Scientist: How does a binder grip a mostly helical patch where acidic and polar side chains surround proline, alanine and isoleucine? That is the problem posed by this DUF1330 domain-containing protein from Alphaproteobacteria.

The target is: MTAFYIARVDITDRETYAEYARIAPGTVIAHGGKYRVRDGRTKTLEGKENNARNVVIEFPSFAQAEAWYNSPEYQAIIPTRQEASESDHFIVEGYW

The starting nanobody is: EVQLVESGGGLVQAGGSLRLSCVASGIILRKSTIAWYRQPPGNERDWVATIFKKATNYADSVKGRFTVSRDNAKNTLYLQMNSLEPEDTATYYCWDIGRKIWGQGTLVTVSS

Folding the sequences together gives this model.
């Protein structure tokens, strides 16, 4: 059953975040992940305006999404992301 | 010209401690994402720890035993290694993630 990594990212240091963003896709691809949303156009329908960078990555399974997040290559760049942004991150199982 | 030079490696008994240094020239460490990696004999390089500004992260195998830190005045990165185990035996490298520059490495050998 597919799973999705979802993040809403408020970038606070664009140059630093760009370094993270350049490296991160390779780690995703190595674990079978596919970007479905990568900072695409957002329209707020109800509630407060969402100005965050939205990211959705599809993985073949929940376990592969976890393996990617916990991988040494991804974990190595987390401090860069953390200093460059404020964000929420989570993995959800797909519906079938 | 950018250089990273590691030092402080040596022979230490299991349970012991050692502090490694990585001196940088040609870059300002406080503005760079720098990581420690290690290469056990006959194996690939493994990530150990990363520091950028105040944020740090560690491999599970070293959490609670190793601490990465930086002295901005000396443009030097440190790796404090406590409770060393024979499995920690490796050549330790510092790595500038953004510029993709490795240091020369310093050998740490942990004996039983």
């Amino acid at each position: 059953m597919t799973a999705f990594y979802i993040a809403r990212v408020d970038i606070t240091d664009r140059e630093t975040y760009a370094e993270y963003a350049r490296i991160a896709p390779g780690t995703v691809i190595a674990h079978g992940g596919k970007y479905r949303v990568r900072d695409g156009r957002t329209k707020t329908l109800e509630g407060k305006e969402n100005n965050a960078r939205n990211v959705v990555i599809e993985f073949p399974s929940f376990a592969q999404a976890e393996a990617w997040y916990n991988s040494p290559e991804y974990q190595a760049i987390i401090p860069t992301r953390q200093e460059a942004s404020e964000s929420d991150h989570f993995i959800v199982e797909g519906y079938w | 010209e950018v250089q990273l030079v590691e030092s402080g490696g040596g022979l230490v008994q299991a349970g012991g401690s050692l502090r490694l240094s990585c001196v940088a020239s040609g870059i300002i460490l406080r503005k760079s994402t720098i990581a420690w990696y290690r290469q056990p004999p006959g194996n690939e390089r493994d990530w150990v720890a990363t520091i950028f500004k105040k944020a740090t992260n560690y491999a599970d195998s070293v959490k609670g035993r190793f601490t990465v830190s930086r002295d901005n005045a000396k443009n030097t990165l440190y790796l404090q290694m406590n409770s060393l185990e024979p499995e920690d035996t490796a050549t330790y490298y510092c790595w500038d993630i953004g510029r993709k520059i490795w240091g020369q490495g310093t050998l740490v050998t942990v004996s039983s």

Colleague: All structures and binding outcomes here are computed, not measured. Numbering runs sequentially along each chain, without an antibody scheme.

The binder's CDR2 loop supplies most contacts, around target P79 and E83. Its framework W47 rests against target P72, Q75 and A76, while CDR1 and CDR3 add lighter contacts.

Scientist: After T33H, T50Y, F52L and G98N, does the binder attach better?

Colleague: No, it is predicted to attach far less well, with no reliable pose. In the baseline, binder T33 hydrogen-bonds to target T80, T50 bonds to the backbone of target A76, and F52 lies against target T16, P79, T80 and E83. Rings may not fit where the threonines sit, but no single change can be blamed.

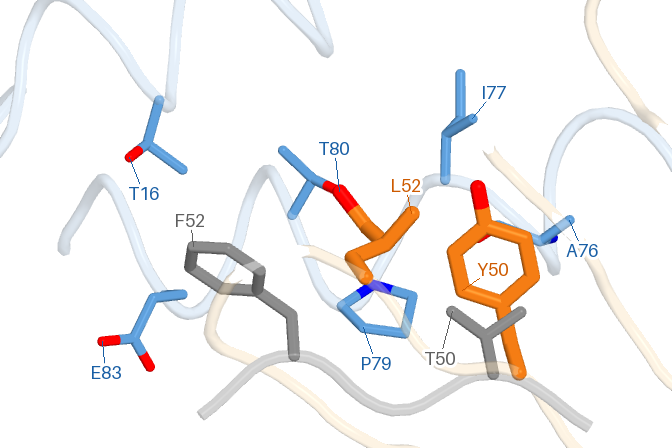
F52L and T50Y near target A76, P79 and T80, with old side chains gray, new ones orange and target residues blue. Only one of the repeated predictions is pictured each time, with dashes for its possible hydrogen bonds; the text counts only contacts that most of the models share.

Scientist: If we swap in T50V, F52H, K54I and G98F, does it hold on differently?

Colleague: Yes, its predicted hold is far weaker, and its placement is uncertain. Valine keeps the shape of binder T50 but lacks its hydroxyl, and histidine is smaller and more polar than F52. Either could unsettle the fit around target P79.

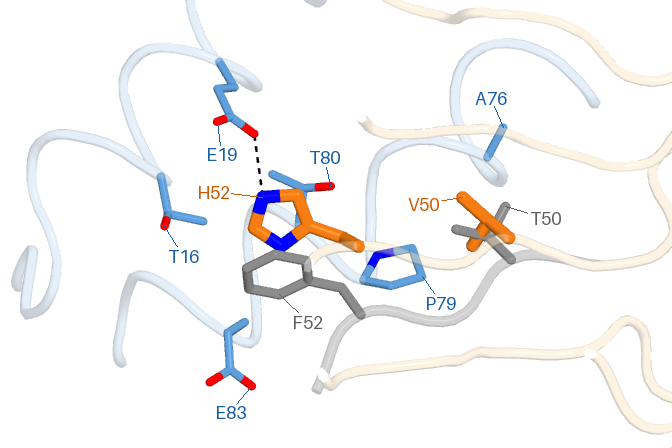
F52H and T50V beside target T16, A76, P79 and T80.

Scientist: What do F52L, K54Q, N57R and K100Y mean for target engagement?

Colleague: Much weaker predicted engagement, without a dependable pose. Binder N57 normally touches target P79 and hydrogen-bonds to both the backbone and side chain of Q75. Arginine may be too long to copy that arrangement, though the F52 ring is lost too.

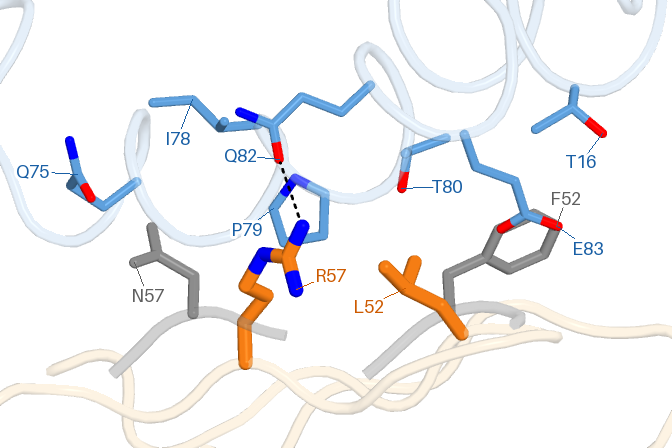
F52L and N57R with target Q75, P79 and T80.

Scientist: Does it attach better after K53H and K100P?

Colleague: No, predicted attachment is far poorer, and no clear pose emerges. Binder K53 forms a salt bridge with target D13, which a shorter, mostly neutral histidine would struggle to keep. Binder K100 has no steady contact, but proline there could distort CDR3.

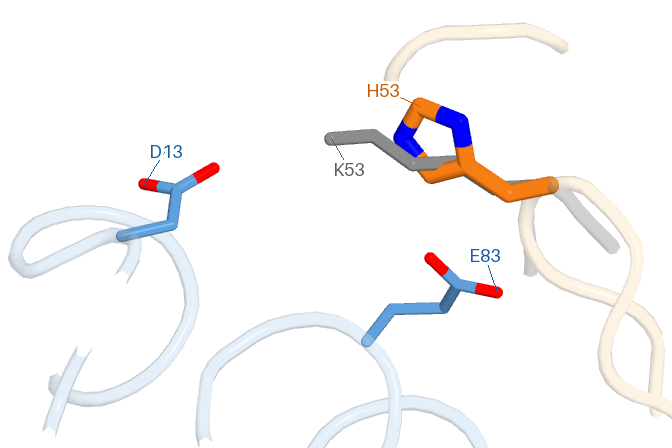
K53H laid onto the baseline pose, with target D13 and E83.

Scientist: Do F52L and T56L alter its hold?

Colleague: Yes, the modelled hold weakens and the pose changes. Binder L52 meets target E19, I23 and T80, giving up phenylalanine's contacts with T16, P79 and E83. Binder position 56 goes from grazing target P79 to grazing E83. The flat ring may help set the binder's orientation.

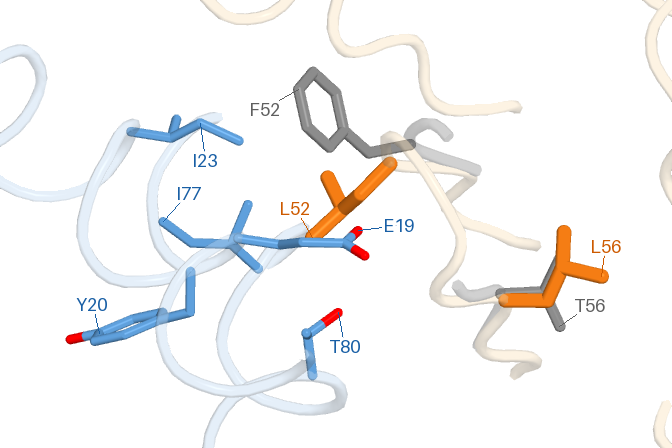
F52L and T56L near target E19, I23 and T80, with the baseline binder laid onto the mutant's pose.

Scientist: Predict the consequence of T50S, K54A, A55P and I97L for engagement.

Colleague: Much weaker engagement is expected, with no settled placement. The backbones of binder K54 and A55 hydrogen-bond to target E83. Proline has no backbone NH to donate, making A55P a plausible cause, although I97L also reshapes the side chain touching target I77.

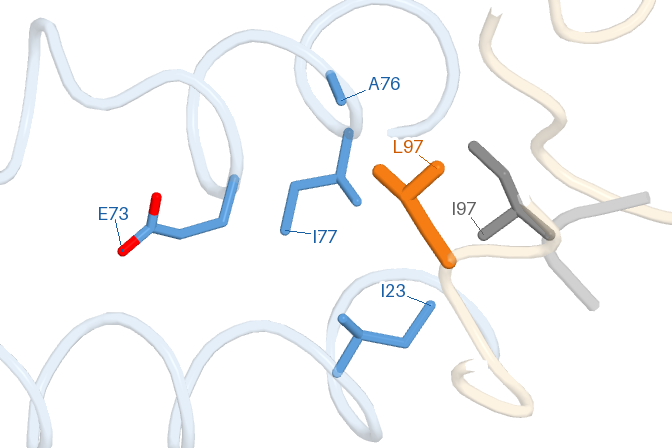
I97L among target I23, A76 and I77.

Scientist: With T33H, K54R, I97V and K100E, is attachment better?

Colleague: No, it is computed to be far worse, and the pose is unresolved. Histidine may disrupt the bond from binder T33 to target T80, while valine shortens the reach toward target I77. The individual effects cannot be separated.

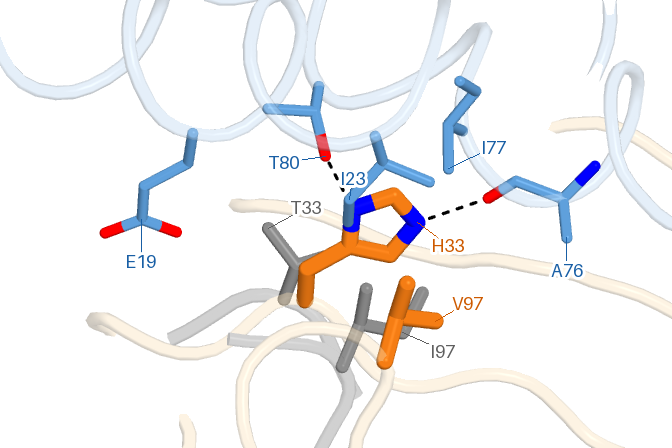
T33H and I97V near target A76, I77 and T80.

Scientist: Does the mutant with T33D and T56K hold on any differently?

Colleague: Yes, it loses much of its predicted hold and has no convincing pose. Aspartate cannot donate a hydrogen bond to target T80 as threonine can, and it may be repelled by target E19. Binder T56 only brushes the target, so I suspect T33D, without proof.

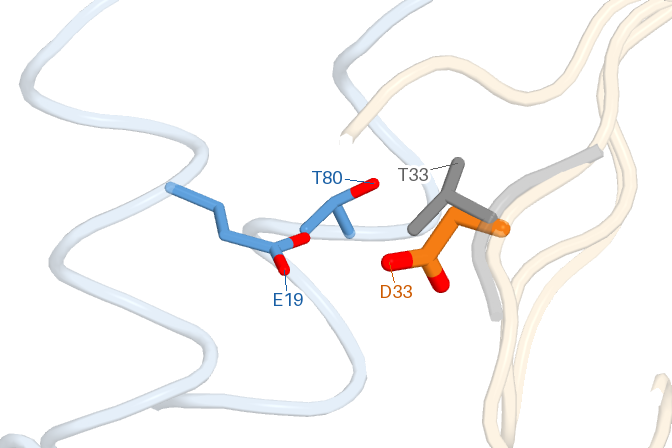
T33D laid onto the baseline pose, beside target E19 and T80.

Scientist: What happens to engagement with A55S and G98M?

Colleague: Predicted engagement is stronger, and this mutant becomes the baseline. Binder S55 keeps alanine's packing against target P79 and E83 and its backbone bond to E83, then adds a side-chain hydrogen bond to that glutamate. A hydroxyl offers the carboxylate a donor for little extra bulk.

In CDR3, G98 only skims target E19 and R22, whereas M98 packs against E19. Neighboring binder I97 now rests on target A76 instead of I77. Either change, or both, could explain the gain.

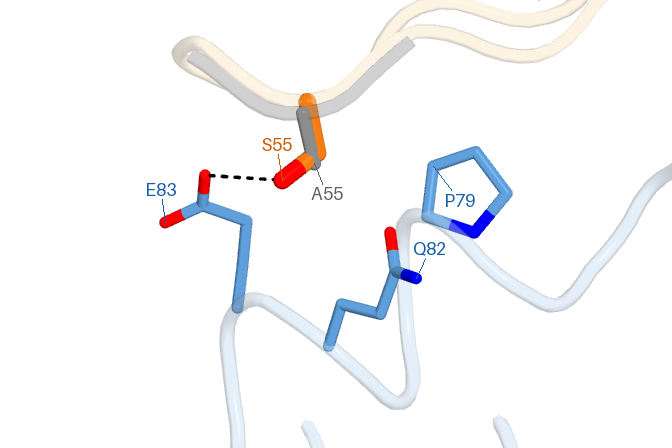
A55S with target P79, Q82 and E83.

Scientist: Does adding T50I and F52D make it attach better?

Colleague: No, modelled attachment is far weaker, with no trustworthy pose. Isoleucine's side chain cannot hydrogen-bond to the backbone of target A76. Aspartate replaces a broad nonpolar ring with a negative charge near target E83, probably trading packing for repulsion.

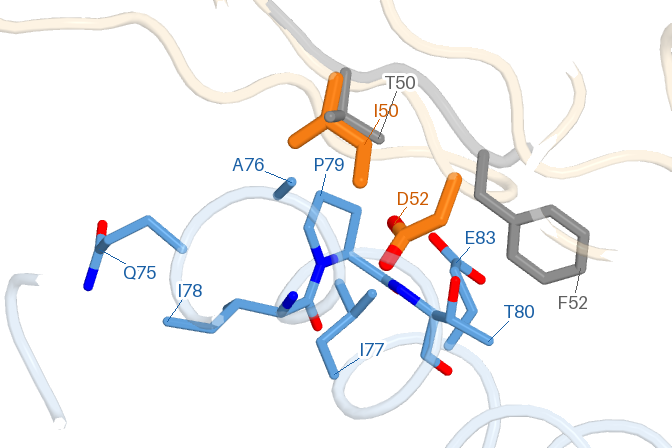
F52D and T50I laid onto the baseline pose, near target A76, P79 and E83.

Scientist: If we swap in F52L, N57Y, I97V and M98L, does the hold change?

Colleague: Yes, the predicted hold drops sharply, and the binder cannot be placed reliably. Tyrosine is unlikely to reproduce the bonds from binder N57 to target Q75. The other changes all shorten packing side chains, which might leave gaps.

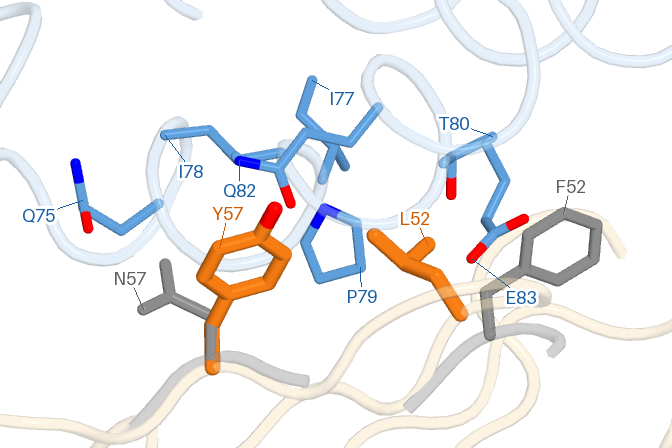
N57Y and F52L laid onto the baseline pose, with target Q75, P79 and T80.

Scientist: Predict engagement after T50M, F52H, N57R and M98Y.

Colleague: It is expected to be far weaker, with no well-defined pose. Binder T50, F52 and N57 all pack around target P79, so replacing them together probably spoils that fit. This obscures any effect of putting tyrosine where M98 meets target E19.

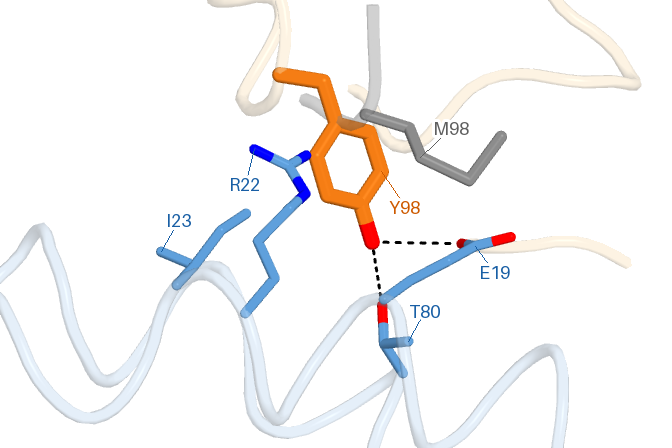
M98Y among target E19, R22, I23 and T80.

Scientist: After I28D, S32A, I34M and K54R, does it attach better?

Colleague: Yes, it is predicted to attach better, and all four changes join the baseline. Their own contacts do not explain why. The CDR1 positions have no steady target contact before or after, and binder R54 keeps lysine's backbone bond to target E83.

Binder M98 now reaches target I23 and T80 as well as E19, so an indirect effect on loop packing is possible. K54R also appeared in a much poorer mutant, a reminder that a group's outcome says little about each member.

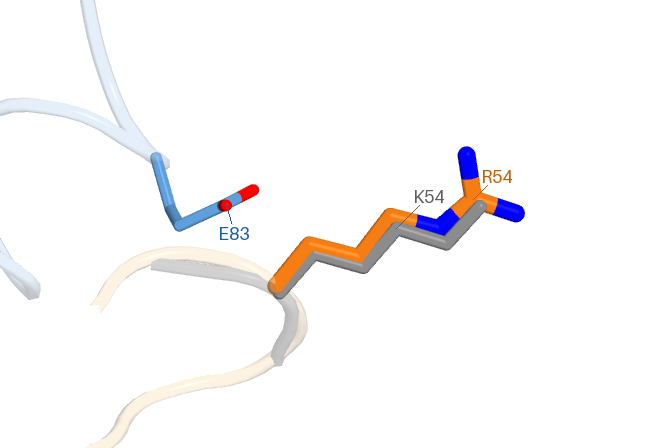
K54R beside target E83.

Scientist: Does it hold differently with R54F, S55T, N57Q and I97G?

Colleague: Yes, the computed hold is much weaker, leaving the pose in doubt. Threonine adds a branch beside target E83, and glutamine lengthens the amide's reach toward target Q75, so both could misalign hydrogen bonds. Glycine also removes the side chain resting on target A76.

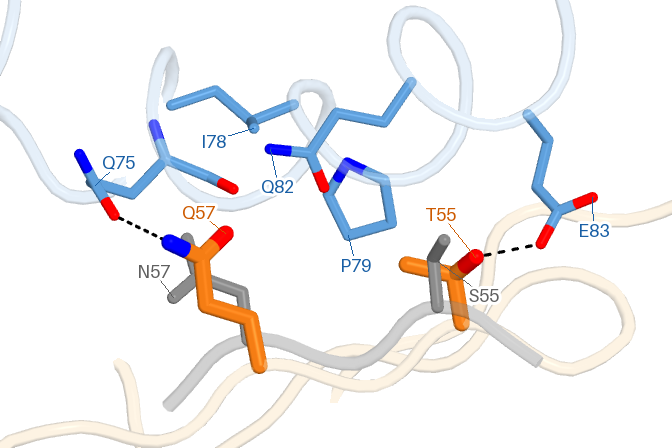
S55T and N57Q near target Q75, P79 and E83.

Scientist: What is the consequence of S55N and T56M for engagement?

Colleague: Weaker predicted engagement. Binder N55 still hydrogen-bonds to target E83 and packs against P79 and Q82, while M56, like threonine, hardly meets P79. Elsewhere, binder F52 leaves target T80, K53 loses its salt bridge to target D13, and positions 54 and 55 lose their backbone bonds to target E83. The larger residue at 55 may displace the loop.

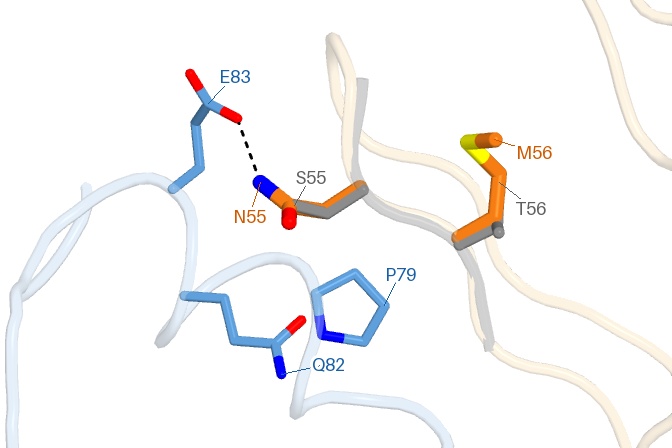
S55N and T56M with target P79, Q82 and E83.

Scientist: Is attachment better with S55H and T56Y?

Colleague: No, the binder is predicted to attach less well. Its H55 packs against target P79, Q82 and E83 and hydrogen-bonds to E83, while Y56 still only grazes P79. Again the backbone bonds to target E83 and the salt bridge to D13 disappear. Extra local contact seems to cost the loop its seating, though position 56 changes in both mutants too.

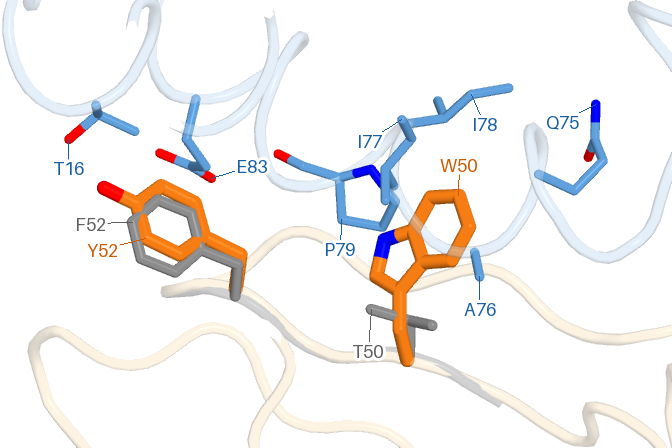
T50W and F52Y laid onto the baseline pose, near target T16, A76 and P79.



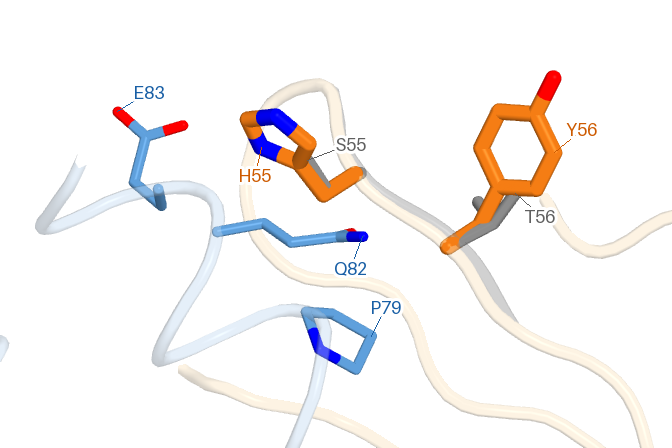
S55H and T56Y beside target P79, Q82 and E83.

Scientist: Between those two mutants comes one with T50W, F52Y, N57Q and M98R. Does it hold on differently?

Colleague: Yes, its predicted hold is far weaker, with no credible pose. Tryptophan may crowd target A76, and arginine puts a charge where binder M98 packs against target I23. Whether tyrosine alone could replace binder F52 remains unknown.

Scientist: Which design is best overall?

Colleague: The one carrying I28D, S32A, I34M, K54R, A55S and G98M. It is predicted to bind far better than the start, with a confidently modelled interface.

Its sequence is: EVQLVESGGGLVQAGGSLRLSCVASGIDLRKATMAWYRQPPGNERDWVATIFKRSTNYADSVKGRFTVSRDNAKNTLYLQMNSLEPEDTATYYCWDIMRKIWGQGTLVTVSS

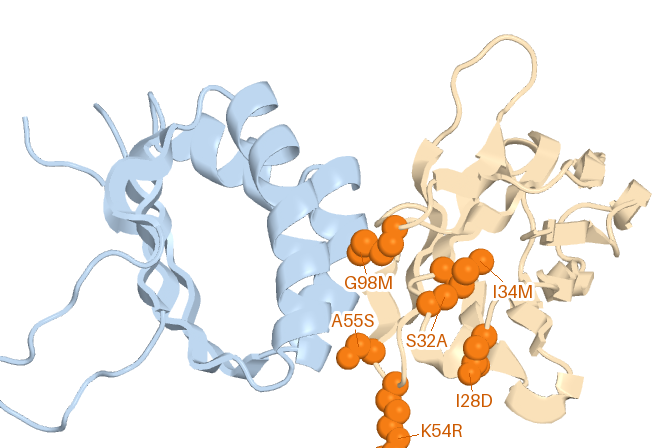
The whole final complex, with the target pale blue, the binder pale orange and side chains that differ from the start as orange spheres.

Scientist: What does this target want from a binder?

Colleague: The predictions favor a closely fitted CDR2: compact, polar T50 and N57 bonding to target A76 and Q75, aromatic F52 over target P79 and T80, and positive K53 facing target D13. Target E83 takes hydrogen bonds from the binder's backbone at 54 and 55 and from a small serine at 55. Around that core, binder T33 bonds to target T80, while W47, I97 and M98 supply nonpolar packing.

They disfavor mutants that put bulk or proline at binder position 55, or replace T33, T50, F52, K53 or N57. Because the changes come in groups, these preferences are inferences, but they point toward adding contact while preserving the loop's existing hydrogen bonds.